Interviewer: What chemical problem does this site pose?

Designer: It mixes greasy side chains with charges and exposed backbone, so a binder has to cover nonpolar surface without leaving polar groups stranded. The target is a Cupin 2 conserved barrel domain-containing protein from Candidatus Peregrinibacteria, and the binder is a nanobody. All structures and binding outcomes here are computed, not measured.

Interviewer: The target sequence is: MSSADTVQNGETVYAMFFRRDMVVDGIKFLTPPTFPMQVGLMEHPAHHAIEPHKHPAHAFNVQTMSEFLYIERGRIKAIVYDEKWNVLAERELGAGDFLLFFCGGHAINVIEDVRMIEVKQGPYPGDEKAKVYREKPAEAITHP

The starting nanobody, numbered sequentially rather than by an antibody scheme, is: EVQLVESGGGLVQAGGSLRLSCVASGITVEDANLAWYRQPPGNERDWVATIIFEIKVYADSVKGRFTVSRDNAKNTLYLQMNSLEPEDTATYYCWDQDHDIWGQGTLVTVSS

In silico complex, binder last:
């Protein structure tokens, strides 16, 4: 059966994690329709046809920078933080797994050499505006 | 075959409460991507609430007043509507997003 691993606090959804063994018949929409990044999982037999179509232009006011990561090969540990850098979740993902980050902070630790496909909310805001890093604690001077 | 049947609509005074039901067949409500929409008289169909996995999202106009939920034993989606206002008057529809199937709707009339 299909399932999702959702990281949330109250009504705020920070991240969603999906495993490669999720099975669908036809199409399964994975994100709520109000979210600015929409992701679906589709499984169709040979000879299925999706009719030619266009998507009309729509204007949206999007203030969040959602991010999609698909793990093609390798293994990572993803860490999800709230806006105050509290850890909300840690998850390991391997080949075929994927995730969405919607808000808060996150970190990725590579466990096994990885190839990932990343899709992010655009346009790209430039290097100086793209990220906010967690402040480092003062480095301790060790005295044996 | 997927079918959705709404019920629970009726006439209610402003400030009142009503619970709508959407009984599903051909899908398992626990696993389904389900939404409530409403169509006010003479207007387009508007989104009200969605339940997907454990995530519940609501239109701004109904936040804090409406609650979407599942009863997996009865394979039913509910919409609990509290503090009803005349602007909530509409035909309410249940929608299965993945199959693009709509129910026939249930009319809610909120009198002032």
């Amino acid at each position: 059966m299909s399932s999702a691993d959702t990281v949330q606090n109250g009504e705020t959804v920070y991240a969603m994690f999906f495993r490669r063994d999720m099975v669908v018949d036809g199409i399964k929409f994975l994100t709520p329709p109000t979210f600015p990044m929409q992701v679906g999982l589709m499984e169709h037999p040979a000879h299925h046809a999706i009719e030619p179509h266009k998507h009309p232009a729509h204007a949206f006011n999007v203030q969040t920078m959602s991010e999609f990561l698909y793990i093609e090969r390798g293994r990572i540990k993803a860490i999800v933080y709230d806006e105050k850098w509290n850890v909300l979740a840690e998850r390991e993902l391997g080949a075929g797994d994927f995730l969405l980050f919607f808000c808060g902070g996150h970190a990725i630790n590579v466990i096994e050499d990885v190839r990932m496909i990343e899709v992010k909310q655009g346009p790209y805001p430039g290097d100086e505006k793209a990220k906010v890093y967690r402040e480092k604690p003062a480095e301790a001077i060790t005295h044996p | 075959e997927v079918q959705l049947v709404e019920s629970g609509g009726g006439l209610v005074q402003a400030g009142g409460s009503l619970r709508l039901s959407c009984v599903a067949s051909g899908i398992t409500v626990e696993d389904a991507n389900l939404a409530w929409y409403r169509q006010p008289p003479g207007n387009e169909r508007d989104w009200v609430a969605t339940i997907i996995f454990e995530i519940k999202v609501y239109a701004d106009s109904v936040k804090g007043r409406f609650t979407v939920s599942r009863d997996n034993a009865k394979n039913t989606l509910y919409l609990q509507m509290n503090s009803l206002e005349p602007e909530d008057t509409a035909t309410y529809y249940c929608w299965d997003q993945d199959h693009d199937i709509w129910g026939q709707g249930t009319l809610v009339t909120v009198s002032s």

How do they meet?

Designer: The binder's CDR2 lays T50, I52 and V57 against the target loop from L30 to P33, while its F53 and I55 reach strand residues around target M16. Binder D31 and N33 in CDR1, and D98 in CDR3, make polar contacts around target K28 and F29. Binder Q97 rests on target F29, and framework W47 on target T34.

Interviewer: True or false: the F53L candidate is predicted to bind less tightly than the starting design.

Designer: True, less tightly. Binder F53 touches target S3, A4, M16, F18, K28 and L30. Leucine is also hydrophobic but may be too small to span that patch. With no reliable placement for it, that remains an inference.

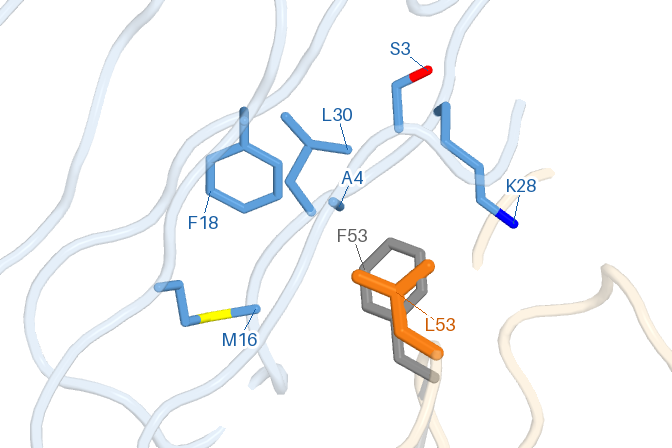
F53L is shown with the old side chain in gray, the new one in orange, and target residues including M16, F18, K28 and L30 in blue. Each close-up shows one of several predicted models, with close polar atoms joined by dashes; only those that persist from model to model count as bonds in the text.

Interviewer: True or false: Y58H/Q97Y would outperform the starting design.

Designer: True, it is predicted to, and it becomes the current lead. In CDR2, Y58 has no stable partner, whereas H58 lies against target E11 and hydrogen-bonds to it through both backbone and side chain. In CDR3, Y97 keeps the contact with target F29, reaches P33 and hydrogen-bonds to Q38. Among other shifts, binder N33 trades its bond to target K28 for one to the T31 backbone. Both edits carry forward, and this comparison cannot divide the credit.

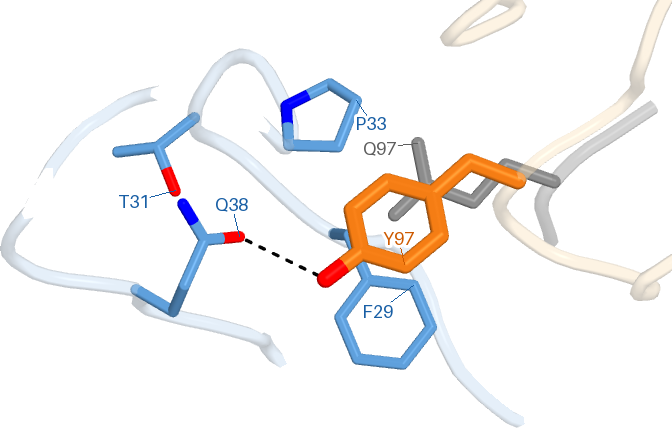
Q97Y is shown with target F29, T31, P33 and Q38.

Interviewer: Evaluate the effect of F53T/I55V on affinity.

Designer: Predicted affinity falls sharply. In the current lead, binder I55 covers target T6, V13, M16 and P32, next to the patch under binder F53. Shortening both side chains probably gives up much of that nonpolar cover, though the candidate's geometry is uncertain.

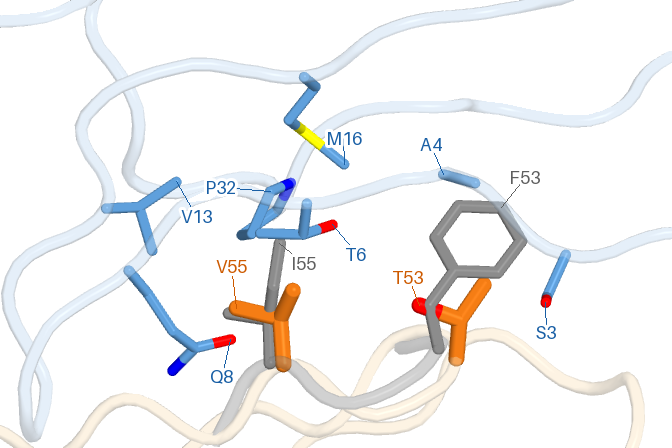
F53T/I55V is shown with target A4, T6, V13, M16 and P32.

Interviewer: In the model, does I52M/F53Y tighten or loosen the complex?

Designer: It loosens it greatly. Binder M52 retains target L30 and P32 and adds T31, but binder Y53 touches only S3, A4 and K28, letting go of M16, F18 and L30. Binder N33 also loses its bond to target T31. A hydroxyl may suit that greasy patch poorly, although the methionine could share the blame.

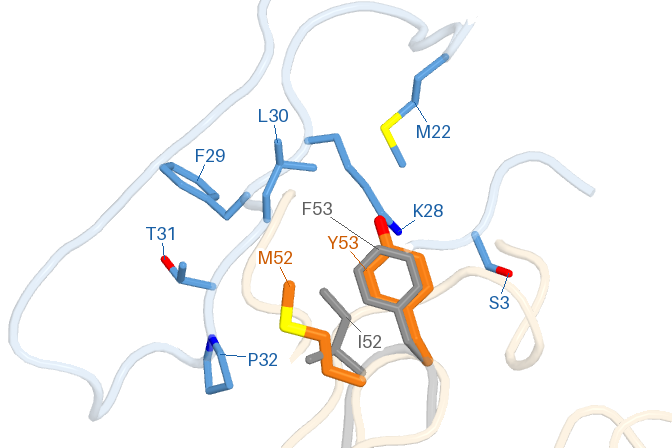
I52M/F53Y is shown with target S3, K28, L30, T31 and P32.

Interviewer: Relative to the current lead, is N33I/H58N a tighter or a looser binder?

Designer: Far looser, by prediction. Binder N33 hydrogen-bonds to the target backbone at F29 and T31, which an isoleucine side chain cannot do. Asparagine at binder position 58 may also fail to match histidine's fit against target E11. Neither new residue can be located with confidence.

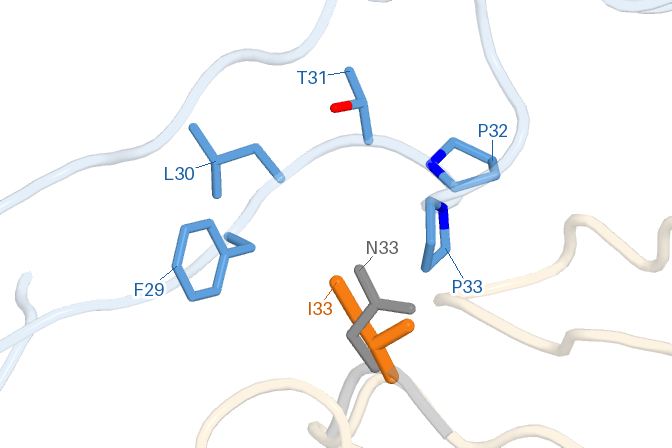
N33I is shown with the target stretch from F29 to P33.

Interviewer: Does N33D/E54L make this a weaker binder?

Designer: Yes, much weaker in the model. Binder E54, in CDR2, only grazes target A4, T6 and Q8. Aspartate at binder position 33 keeps asparagine's shape but adds a charge and loses the hydrogen-bond donor, which may spoil the backbone pairing. There is no dependable structure to check, and the edits are not separated.

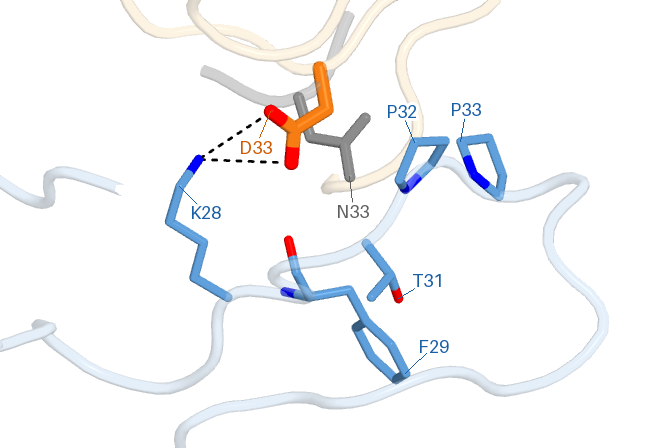
N33D is shown with target K28, F29, T31, P32 and P33.

Interviewer: True or false: N33Y is expected to bind less tightly than the current lead.

Designer: True, and by a wide margin. This time binder position 33 changes alone. The tyrosine's placement is unresolved, but I infer that a bulky ring cannot stand in for a compact amide bridging the backbone of target F29 and T31.

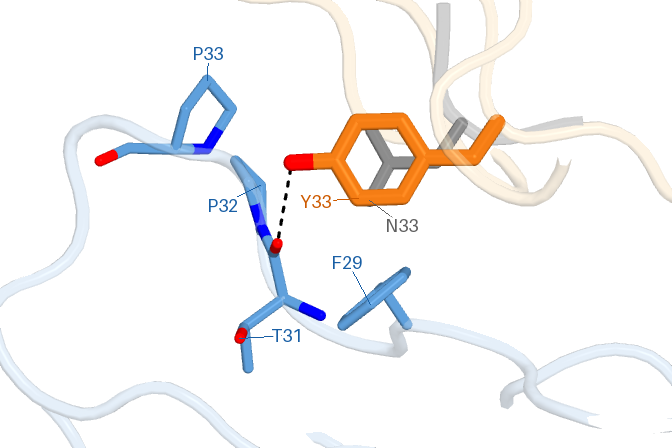
N33Y is shown with target F29, T31, P32 and P33.

Interviewer: True or false: A32Y would outperform the current lead.

Designer: False, it is predicted to underperform. Binder A32, in CDR1, just brushes target K28, and tyrosine finds no lasting contact there. Meanwhile the salt bridge from binder D98 to target K28 disappears. The added bulk seems to disturb a nearby interaction while offering nothing in return.

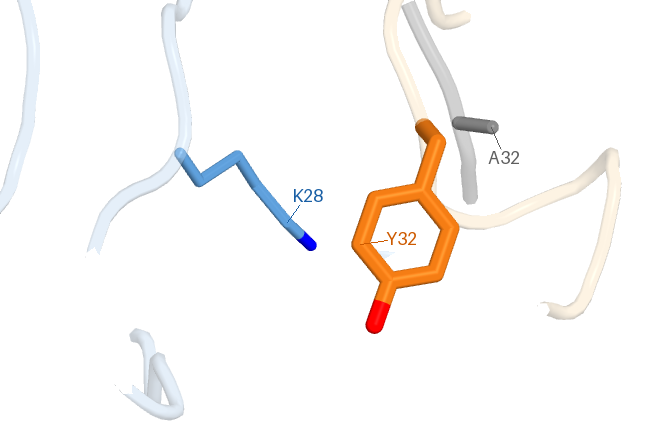
A32Y is shown with target K28.

Interviewer: What effect does H58F/D98G have on affinity?

Designer: Computed affinity drops steeply. Binder D98 forms a salt bridge with target K28 and a hydrogen bond to the F29 backbone, and glycine has no side chain for either. Phenylalanine's ring likewise cannot make histidine's hydrogen bond to target E11. Either loss could matter, and the model leaves the new arrangement unsettled.

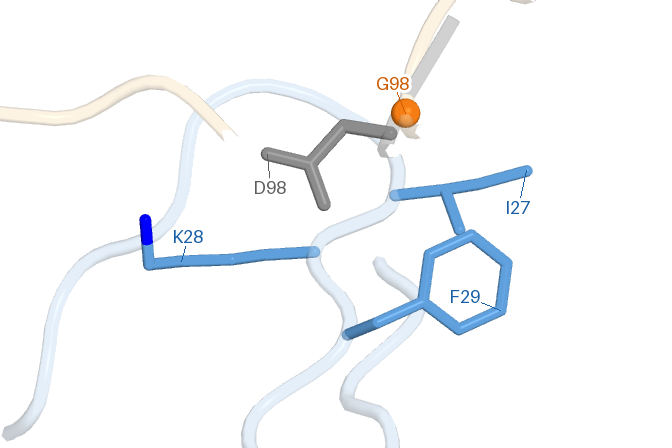
D98G is shown with target I27, K28 and F29.

Interviewer: Does F53W tighten or loosen the modelled complex?

Designer: Neither; it comes out about the same. Tryptophan keeps target A4 and K28 and gives up contacts including M16 and F18, but it hydrogen-bonds to the L30 backbone. Binder E30 also picks up target M1. The gains plausibly offset the losses, and the current lead keeps F53.

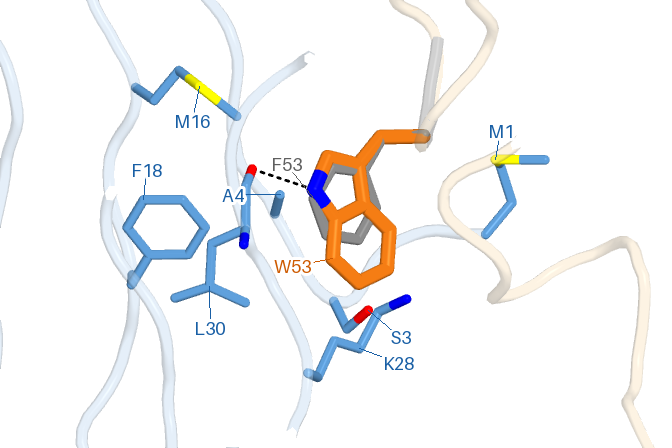
F53W is shown with target M1, A4, M16, F18, K28 and L30.

Interviewer: Is I55A/H58F tighter or looser than the current lead?

Designer: Much looser, in the prediction. Binder A55 reaches only target T6, losing V13, M16 and P32. Binder F58 still leans on target E11, but both hydrogen bonds are gone, as is the one from binder N33 to target T31. A new backbone bond from binder K56 to target Q8 apparently cannot make up for these combined losses.

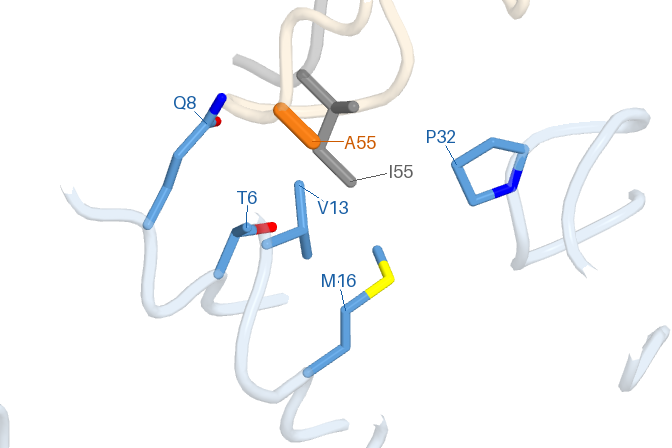
I55A is shown with target T6, Q8, V13, M16 and P32.

Interviewer: Does I52V/K56R weaken the binder?

Designer: No, predicted binding is essentially unchanged. Binder V52 keeps target P32 but loses L30, while binder F53 gains target M22. At CDR2 position 56, arginine merely skims target E11, as lysine does. These conservative edits appear tolerated, but neither is kept.

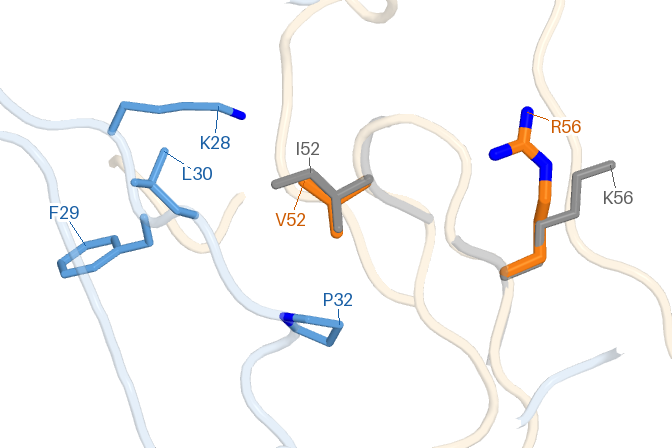
I52V/K56R is shown with target K28, F29, L30 and P32.

Interviewer: True or false: N33D/F53W binds less tightly than the current lead in the model.

Designer: True. Binder D33 forms a salt bridge with target K28 in place of asparagine's bonds to the F29 and T31 backbone, and binder W53 again bonds to the target's L30 backbone. Since F53W alone ties, N33D is the likely cause. A new charge pair does not seem to repay the lost backbone bonds.

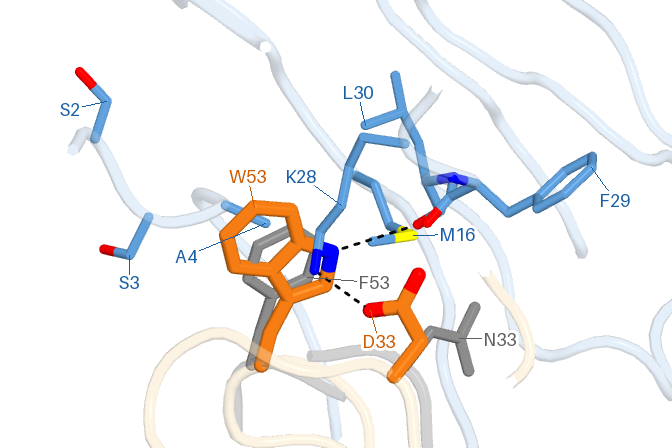
N33D/F53W is shown with target S3, A4, K28, F29 and L30.

Interviewer: True or false: F53W/Y97Q would outperform the current lead.

Designer: False, it is expected to fall short. Binder W53 makes its backbone bond to target L30 as before. Binder Q97 still touches target F29 and P33 but lacks the hydrogen bond to Q38. Given that F53W alone is neutral, this suggests that tyrosine's longer reach to that glutamine contributes.

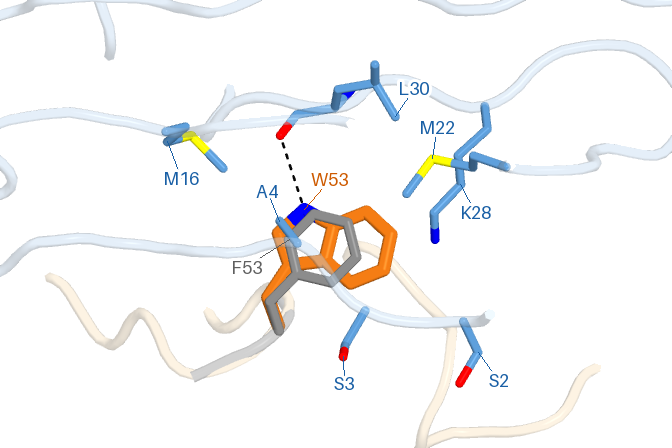
F53W is shown with target S3, A4, M22, K28 and L30.

Interviewer: Evaluate what I52L/E54S does to affinity.

Designer: Predicted affinity increases, and this candidate becomes the current lead. Binder L52 adds target T31 to L30 and P32. Binder S54 hydrogen-bonds to target Q8, which the glutamate hardly reaches, although binder H58 loses some packing against target E11. Leucine's different branching and serine's short polar side chain may both help, and they carry forward together.

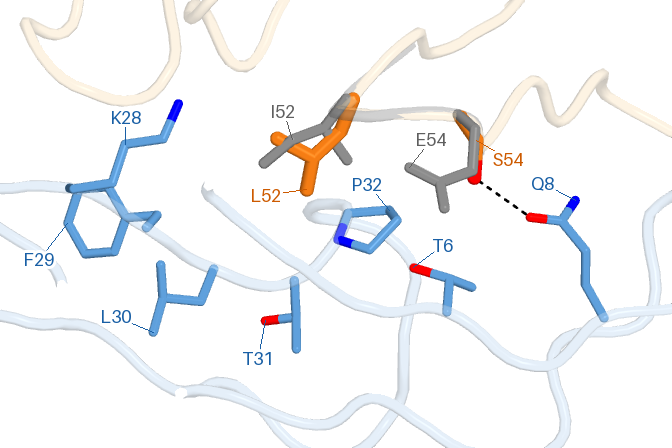
I52L/E54S is shown with target Q8, L30, T31 and P32.

Interviewer: In the model, does V57L tighten or loosen the complex?

Designer: It tightens it, so the edit joins the current lead. Binder V57, in CDR2, makes only glancing contact with target E11 and F35. Leucine, one carbon longer, settles against both and against P32, probably filling space that valine leaves open.

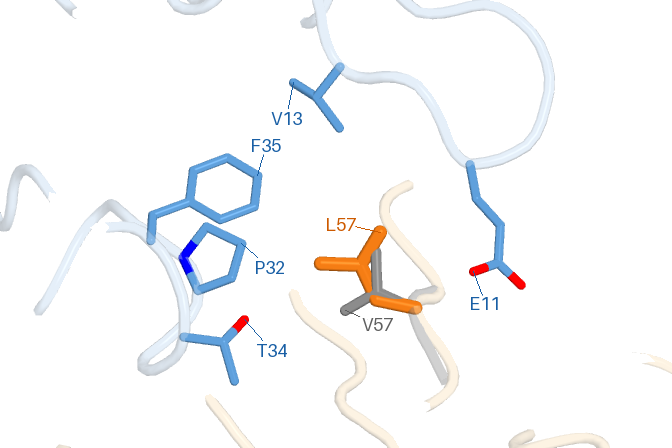
V57L is shown with target E11, V13, P32, T34 and F35.

Interviewer: Against the current lead, is L52F/Y97L a tighter or a looser binder?

Designer: Far looser, as computed. Binder L52 sits on target T31 and P32, whereas F52 shifts to M16, K28 and L30. Binder F53 loses target M16, F18 and K28, so the adjacent rings appear to compete for one patch. Binder L97 keeps target F29 and P33 but loses Q38. Either edit may contribute, and neither is kept.

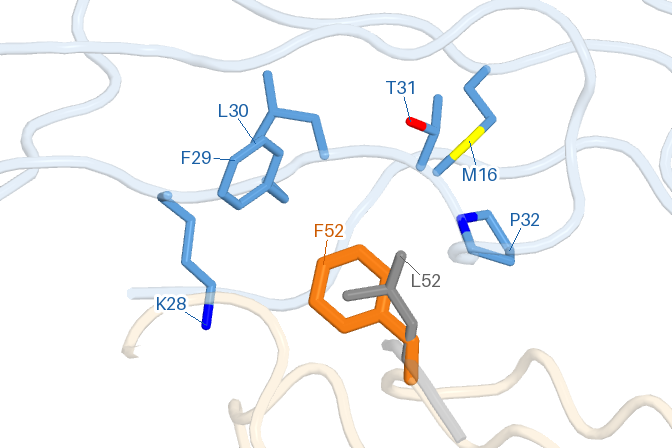
L52F is shown with target M16, K28, L30, T31 and P32.

Interviewer: Which design comes out best overall?

Designer: The one carrying I52L/E54S/V57L/Y58H/Q97Y. It is predicted to bind far better than the starting design, with a confidently modelled interface that also includes a salt bridge from framework K63 to target E11.

Its sequence is: EVQLVESGGGLVQAGGSLRLSCVASGITVEDANLAWYRQPPGNERDWVATILFSIKLHADSVKGRFTVSRDNAKNTLYLQMNSLEPEDTATYYCWDYDHDIWGQGTLVTVSS

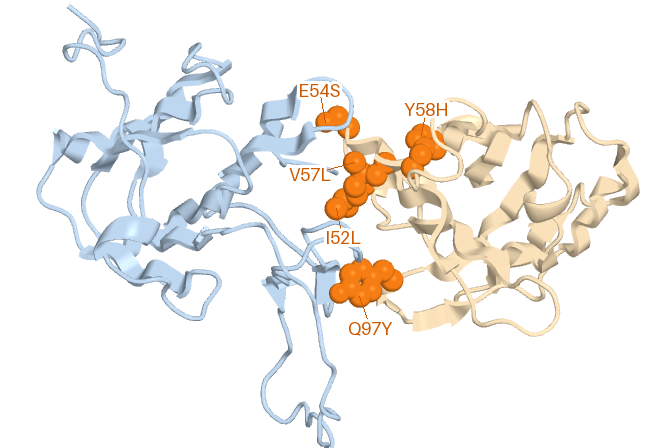
The final complex is shown with the target in pale blue, the binder in pale orange, and side chains that differ from the start as orange spheres.

Interviewer: So what does this target want from a binder?

Designer: The predictions favor a closely fitted hydrophobic CDR2. Binder position 53 suits phenylalanine over target M16, F18 and L30, with tryptophan an equal through different contacts. Binder positions 52, 55 and 57 suit branched aliphatic side chains around target P32, with leucine, isoleucine and leucine the best combination seen.

Around that core, they favor specific polar partners: binder N33 for the backbone of target F29 and T31, binder D98 for target K28, binder Y97 for target Q38, binder H58 for target E11, and binder S54 for target Q8. Support for binder L52, S54, I55, H58 and D98 comes only from paired edits, so it is less certain.

They disfavor replacing binder N33, shrinking binder positions 53 or 55, and adding bulk at binder position 32. Candidates with tyrosine at 53 or a second ring at 52 also fare poorly, each alongside another edit. Extra size appears to pay where it reaches open target surface and leaves neighboring contacts intact.